The target is a DUF4789 domain-containing protein from Ditrysia, possibly one domain of it: MANKQNRQPVYIPSICPENELLYPGDQADDWICDCRPGHLYHPTTDKCWPAYREGPCGSGQYIVLPDNSSVPVCVRNPCLVEGFVVWNGKCEVLGNSCGEKFPISLLSIDAVTLKVACVRLDEVESRFSLNVQSTCLAGSKRNIKSKC

The starting binder is an antibody Fv: VH: EVQLVESGPALVKPTQTLTLTCSFSGFSLSTSDFVVSWIRQPPGKALEWLALIDEVYEVLYITYSSSLKTRLTISKDTSKSQVVLTMTNMDPVDTATYYCARDNPDLGGTGRAFALWGRGTLVTVSS VL: QPVLTQPPSASGTPGQRVTISCSGSSSNIRRTSVSWYQQVPGTAPKLLIYGNSNRPSGVPDRFSGSKSATSASLAISGLQSEDEADYYCAALEVGHDPYWVFGGGTKLTVL

Structure prediction before any mutation:
Amino acid sequence: MANKQNRQPVYIPSICPENELLYPGDQADDWICDCRPGHLYHPTTDKCWPAYREGPCGSGQYIVLPDNSSVPVCVRNPCLVEGFVVWNGKCEVLGNSCGEKFPISLLSIDAVTLKVACVRLDEVESRFSLNVQSTCLAGSKRNIKSKC
Amino acid sequence: EVQLVESGPALVKPTQTLTLTCSFSGFSLSTSDFVVSWIRQPPGKALEWLALIDEVYEVLYITYSSSLKTRLTISKDTSKSQVVLTMTNMDPVDTATYYCARDNPDLGGTGRAFALWGRGTLVTVSS
Amino acid sequence: QPVLTQPPSASGTPGQRVTISCSGSSSNIRRTSVSWYQQVPGTAPKLLIYGNSNRPSGVPDRFSGSKSATSASLAISGLQSEDEADYYCAALEVGHDPYWVFGGGTKLTVL
Repeated sequence: MANKQNRQPVYIPSICPENELLYPGDQADDWICDCRPGHLYHPTTDKCWPAYREGPCGSGQYIVLPDNSSVPVCVRNPCLVEGFVVWNGKCEVLGNSCGEKFPISLLSIDAVTLKVACVRLDEVESRFSLNVQSTCLAGSKRNIKSKC
Repeated sequence: EVQLVESGPALVKPTQTLTLTCSFSGFSLSTSDFVVSWIRQPPGKALEWLALIDEVYEVLYITYSSSLKTRLTISKDTSKSQVVLTMTNMDPVDTATYYCARDNPDLGGTGRAFALWGRGTLVTVSS
Repeated sequence: QPVLTQPPSASGTPGQRVTISCSGSSSNIRRTSVSWYQQVPGTAPKLLIYGNSNRPSGVPDRFSGSKSATSASLAISGLQSEDEADYYCAALEVGHDPYWVFGGGTKLTVL
């Protein structure tokens, strides 16, 4: 029986494409490349792109995962400018500090919901975030390719 | 086809609150992204943008003219396919024709513009 | 003063070419697209140009738009009497919360 919850994802630059990490598969010694936490697999470009960024879309748009879908879409960014998102009714820059001043939290993408959230700096690409990604999350490469 | 119609009082007394409604037909506010603005024009004067309401992908974004921000509220009523503007503490200088307009990002993605305007409603503020 | 600056008036005779300028800034015209509106007195504004230079269906090709740096221009060739109207430019102001800004309008008189 595979015990993938006890194996940690690894970064090996020459093995996985850009914006992907190597995750434990379902079988013993089985490893797969899939999107980093907060990234979405875009089938048309065959690449992973950070959520709420222009990526493969176009000026004034960003890539998101709709609640009732496993496949991301490009939608209009109400803030127009790349790197801005709506937060608390205002346009804010992804990566800005938010929430409590200590520990520092940044406006980022939640690894579970794939929505804009105020995320603690030490939780970005943490063990928790990487483990969530390996669970065949909607918007992942494995999920979209039906390889879960 | 999409149509916008403004409705509201033709006469308002100073200090009263103005409520204007922009009604839509041929377009669903519940299932489509949209951007709607209110724009006013005092008689013989220039167009002045007042507020917008923007909804796309579960995000609702609202902004106001900085000079009128404290007096304006814009909202939507999805069940009635309406956008509502309120403006508090009306003054005779607020006498104008008020327009609602759809800011149409569907112009092939080449730029935002007010492609669709209502006919306007004249609001006179007088004792 | 309006955020976008237009001449208050312009004039020409039938058949001439007239241009109307719209001066803005790096936070509006340079970074976003410009749209132009025609308003015949007593009527709602009508979209003439969007995305700096595109005409909607039904707008004659004698209307053209252009943009350079922080300025935009509407040109009307083969001027006709029905072109007598007010003309407004508009753009989004960006940098944080985007919002619309209009020019002060240009009254075009056809002799």

Binder residues carry H: or L: for the heavy or light chain, target residues have no prefix, and numbering is sequential along each chain. All structures and outcomes here are computed rather than measured.

The site mixes strands and loops, with plenty of nonpolar surface and a few charges. The target's Arg76 forms salt bridges with H:Asp33 and H:Asp54. The binder's CDR-H2 loop sets H:Tyr57 against Val64, Pro66 and Val75, and H:Tyr61 against Pro78, Val86 and Cys91. CDR-L3 covers Cys79, Leu80 and Val81, and reaches Lys90 and Cys91 through L:Asp97.

The first trial puts leucine in place of H:Thr110, in CDR-H3, and predicted affinity stays about the same. The threonine has no consistent partner, and the leucine only grazes Ser59, so the extra hydrocarbon finds little to cover. The salt bridge from L:Asp97 to Lys90 also disappears. The starting design remains the best design so far.

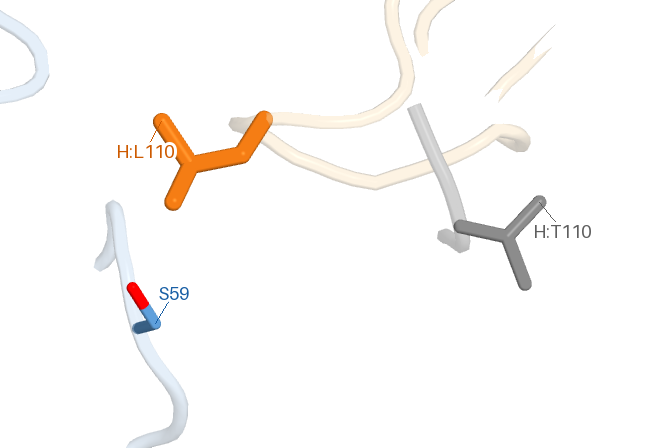
Leucine in place of H:Thr110 near Ser59, with the old binder laid onto the new pose, the old side chain gray, the new one orange and target residues blue. Each close-up shows one of several predicted models, with close polar atoms joined by dashes; the text goes by what most predictions agree on, which may be fewer bonds.

Next come glutamine in place of H:Val56 and phenylalanine in place of L:Val94. The pair is computed to be unfavorable. The glutamine hydrogen bonds to the backbone of Arg76 and trades Pro78 for Val75, while the phenylalanine trades Leu80 for Phe84. Among other shifts, H:Val59 leaves Val86. The compact valines may fit this surface better, though either change could account for the loss.

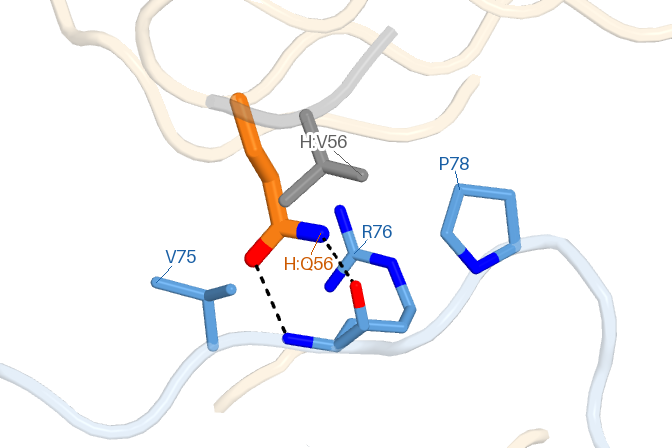
Glutamine in place of H:Val56, with Val75, Arg76 and Pro78.

With valine in place of H:Phe34 and glycine in place of H:Arg112, the design is expected to be a weaker binder. H:34 only brushes Arg76 in either form. The glycine removes a positive charge near Arg76, and H:Asp103 gains a salt bridge to that residue, both of which sound helpful. But H:Val56 comes away from Arg76, L:Pro98 from Cys79 and L:Asp97 from Cys91. Removing two large side chains may leave the loops less well supported.

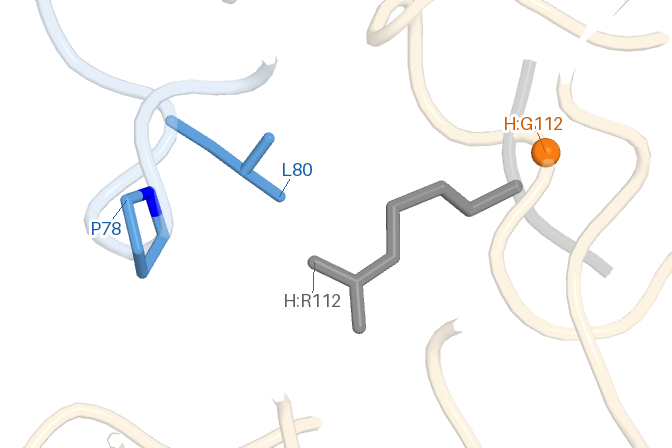
Glycine in place of H:Arg112, with Pro78 and Leu80.

Methionine in place of H:Asp54, in CDR-H2, makes the design far less likely to bind, by the model. The aspartate pairs with Arg76, and a neutral methionine cannot supply that attraction. No reliable bound structure emerges, so the lost salt bridge is an inferred cause.

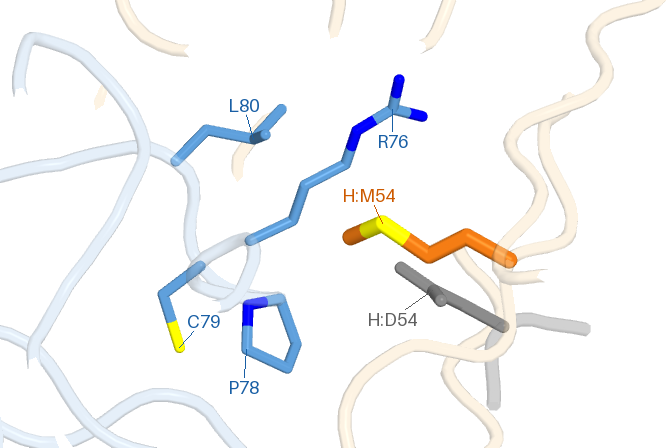
Methionine in place of H:Asp54, with Arg76, Pro78, Cys79 and Leu80.

Glutamate in place of H:Ala115, in CDR-H3, is computed to be roughly neutral. Neither side chain keeps in contact with the target, so the new charge presumably has nothing to act on. The alanine stays.

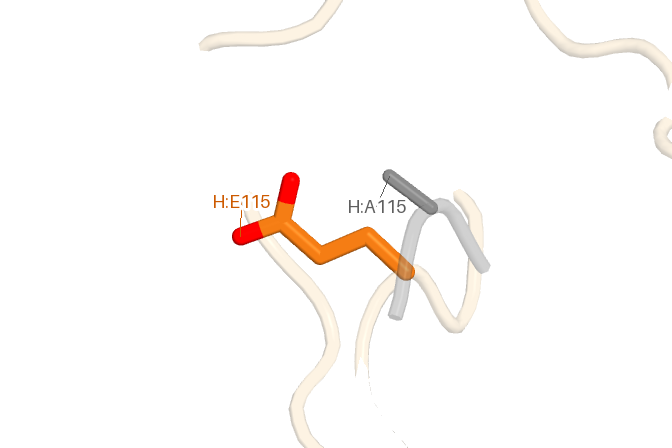
Glutamate in place of H:Ala115, with no target residue close enough to draw.

The next trial combines glutamate in place of H:Asp33 with glycine in place of H:Asp54, and is predicted to destabilize the complex severely. Both aspartates bridge to Arg76. One charge now sits on a longer arm, the other is gone, and the binder cannot be placed with confidence. Given the methionine result, losing H:Asp54 may be enough to explain this.

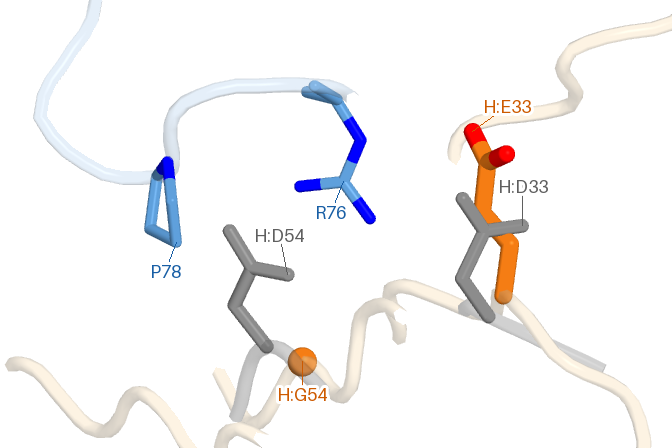
Glutamate in place of H:Asp33 and glycine in place of H:Asp54, laid onto the earlier pose beside Arg76 and Pro78.

Leucine in place of H:Val59, together with tyrosine in place of L:His96, is expected to reduce affinity. The leucine rests on Val86 just as the valine does. The histidine only skims Phe84 and Cys91, whereas the tyrosine lies against Phe84, Glu92 and Val93. That looks like a gain, so the contacts do not explain the result.

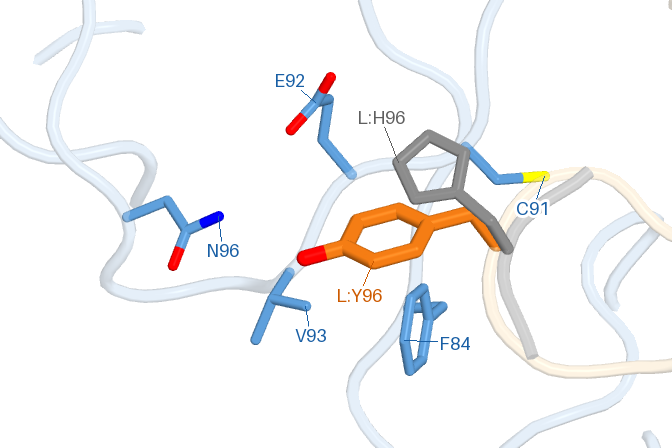
Tyrosine in place of L:His96, with Phe84, Cys91, Glu92 and Val93.

Threonine in place of H:Tyr57 and valine in place of L:Leu92 are computed to be strongly unfavorable together. The tyrosine covers Val64, Pro66 and Val75, and the leucine covers Leu80. Shortening both may loosen two nonpolar patches at once, but there is no trustworthy structure of the variant to confirm it.

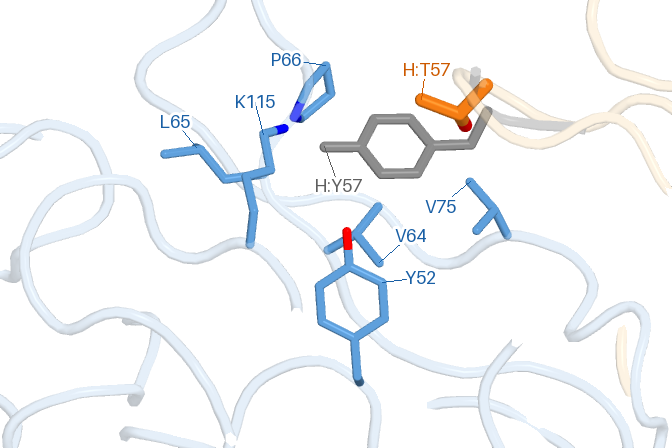
Threonine in place of H:Tyr57, with Tyr52, Val64, Pro66 and Val75.

Another trial puts leucine in place of H:Tyr57 and lysine in place of L:Asn54. This is expected to enhance affinity, and it becomes the best design so far. The leucine keeps Pro66 and Val75 but lets go of Val64, while L:54, in CDR-L2, has no lasting contact before or after. An aliphatic side chain may suit this nonpolar patch, although the two changes are not tested apart. The contacts offer no clear reason for the gain, since several others are lost, including the salt bridge from L:Asp97 to Lys90.

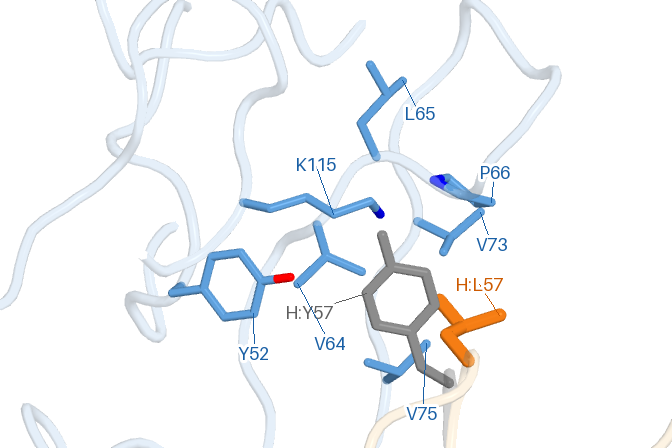
Leucine in place of H:Tyr57, with Tyr52, Val64, Pro66 and Val75.

On that new background, valine in place of H:Leu57 and glutamine in place of L:Asp97 leave predicted affinity essentially unchanged. The valine touches Val64 as well as Pro66 and Val75. The glutamine keeps the hydrogen bond to the Cys91 backbone and leans on Lys90 and Cys91. This suggests that H:57 accepts a smaller nonpolar group and that L:97 can do without its charge. Neither change is kept.

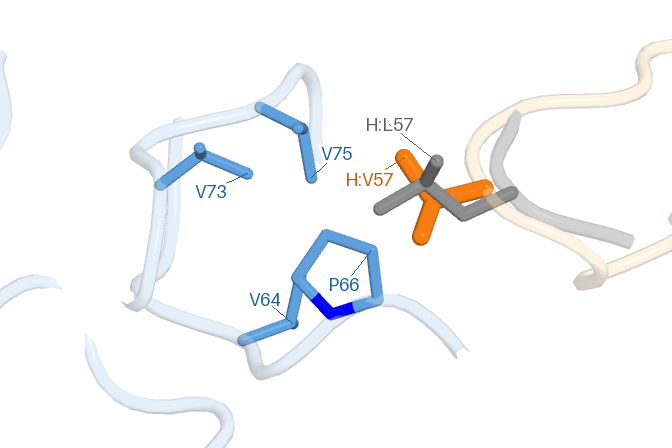
Valine in place of H:Leu57, with Val64, Pro66, Val73 and Val75.

With arginine in place of H:Asp54, the design is expected to be a much weaker binder. In the best design so far, the aspartate bridges to Arg76 and sits against Pro78. The variant has no dependable bound arrangement, plausibly because it removes that bridge and brings a bulky positive group toward another positive charge.

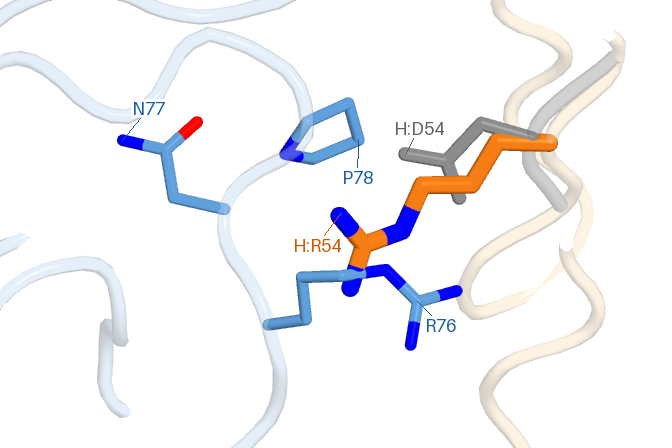
Arginine in place of H:Asp54, laid onto the earlier pose beside Arg76, Asn77 and Pro78.

Valine in place of L:Pro98, in CDR-L3, is predicted to stabilize the complex, and is carried forward. The proline contacts Cys79 and Leu80, while the valine here contacts only Cys79. Around it, L:Arg31 and L:Val94 settle against Val81 and H:Tyr61 reaches Lys90, though L:Asp97 loses its hydrogen bond to Cys91. Proline restricts the backbone, so replacing it may let the loop seat itself better while staying nonpolar.

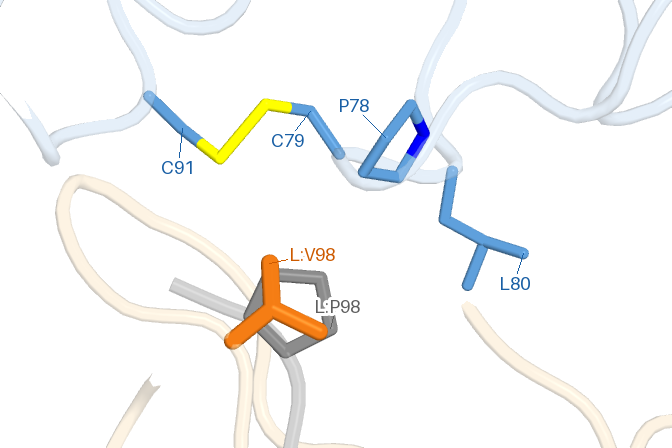
Valine in place of L:Pro98, with Pro78, Cys79, Leu80 and Cys91.

Glutamate in place of H:Asp54 comes next, along with glutamine in place of H:Tyr61. Together they are expected to reduce affinity sharply, and no convincing complex is found. Glutamate keeps the negative charge but may hold it too far out for Arg76. Glutamine removes a broad ring that by now spans Pro78, Val86, Gly89, Lys90 and Cys91. Either change, or both, could be responsible.

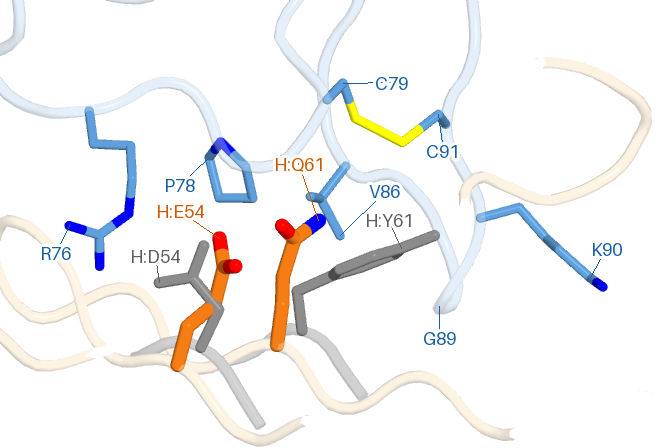
Glutamine in place of H:Tyr61 and glutamate in place of H:Asp54, laid onto the earlier pose beside Arg76, Pro78, Val86 and Cys91.

Isoleucine in place of H:Leu60 and glutamate in place of H:Gly109 leave the design about as likely to bind, by the model. H:60 makes only glancing contact with Val86 either way. The glycine lies at the fringe of Ser59, Gln61 and Leu80, and the glutamate finds no regular partner. Both positions seem peripheral, and the changes are dropped.

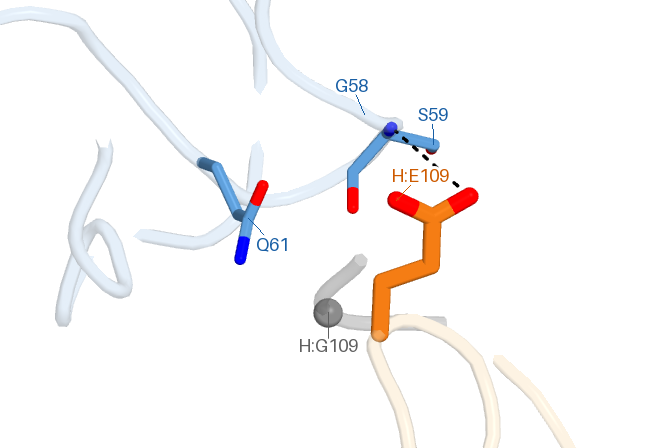
Glutamate in place of H:Gly109, with Gly58, Ser59 and Gln61.

Glutamine in place of H:Glu55 and tryptophan in place of L:His96 are computed to be favorable together, and both join the best design so far. The glutamate hardly meets Arg76, whereas the glutamine hydrogen bonds to it through its own backbone. The histidine, which at this stage hydrogen bonds to the Cys91 backbone, gives way to a large ring lying on Phe84 and Val93. The gain comes despite lost contacts, including H:Asp33 with Arg76 and L:Leu92 with Leu80. Burying nonpolar surface may help, but tyrosine reaches the same patch in an unfavorable pair, so the tryptophan cannot take the credit alone.

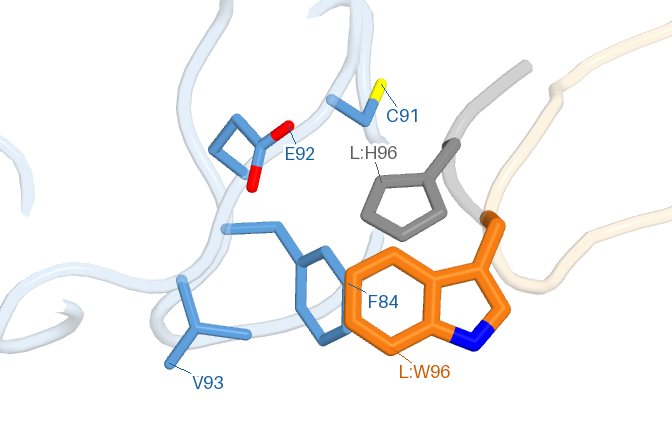
Tryptophan in place of L:His96, with Phe84, Cys91, Glu92 and Val93.

Valine in place of H:Asp54 is predicted to destabilize the complex greatly. The valine still touches Pro78 but cannot form the salt bridge to Arg76, and the binder shifts. Other heavy-chain valines gain contacts with Arg76 and Pro78, while L:Val94 leaves Leu80 and L:Trp96 leaves Phe84. Nonpolar packing apparently cannot replace a charge pair that helps to position the whole binder.

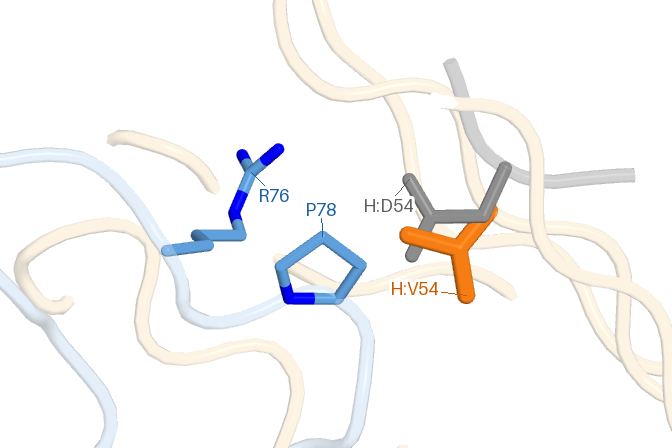
Valine in place of H:Asp54, with Arg76 and Pro78.

The best design overall carries H:Gln55, H:Leu57, L:Lys54, L:Trp96 and L:Val98. Its interface is predicted with confidence, and it is expected to be a far stronger binder than the start: VH: EVQLVESGPALVKPTQTLTLTCSFSGFSLSTSDFVVSWIRQPPGKALEWLALIDQVLEVLYITYSSSLKTRLTISKDTSKSQVVLTMTNMDPVDTATYYCARDNPDLGGTGRAFALWGRGTLVTVSS VL: QPVLTQPPSASGTPGQRVTISCSGSSSNIRRTSVSWYQQVPGTAPKLLIYGNSKRPSGVPDRFSGSKSATSASLAISGLQSEDEADYYCAALEVGWDVYWVFGGGTKLTVL

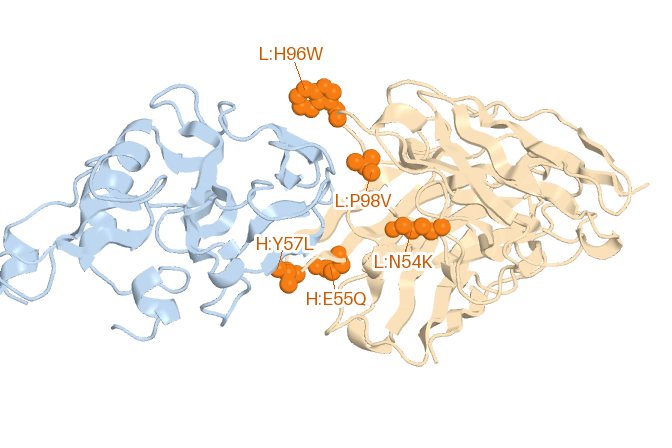
The final complex, with the target pale blue, the binder pale orange and the side chains that differ from the start as orange spheres.

For this target, the predictions most clearly favor aspartate at H:54, paired with Arg76. Methionine, arginine and valine there are each computed to be highly unfavorable, as are the pairs containing glycine or glutamate. The salt bridges from H:Asp33 and L:Asp97 appear more dispensable.

Around that anchor, the predictions favor nonpolar cover: leucine or perhaps valine at H:57 for Pro66 and Val75, and the original H:Tyr61 across Pro78, Val86 and Cys91. Compact valines remain at H:56, H:59 and L:94. Valine at L:98, which meets both Cys79 and Leu80 in the final complex, is the only gain traced to a single change. Tryptophan at L:96 over Phe84 and Val93 is favored in company with glutamine at H:55.

The predictions argue against replacing H:Asp54 and against shrinking H:57 and L:92 together, and they show no reward for changes at the fringe of CDR-H3. Nor do they require every like-charge pair to be removed: the best design still has H:Arg112 near Arg76, and its H:Glu58 sits near Asp67 while forming a salt bridge with Lys115.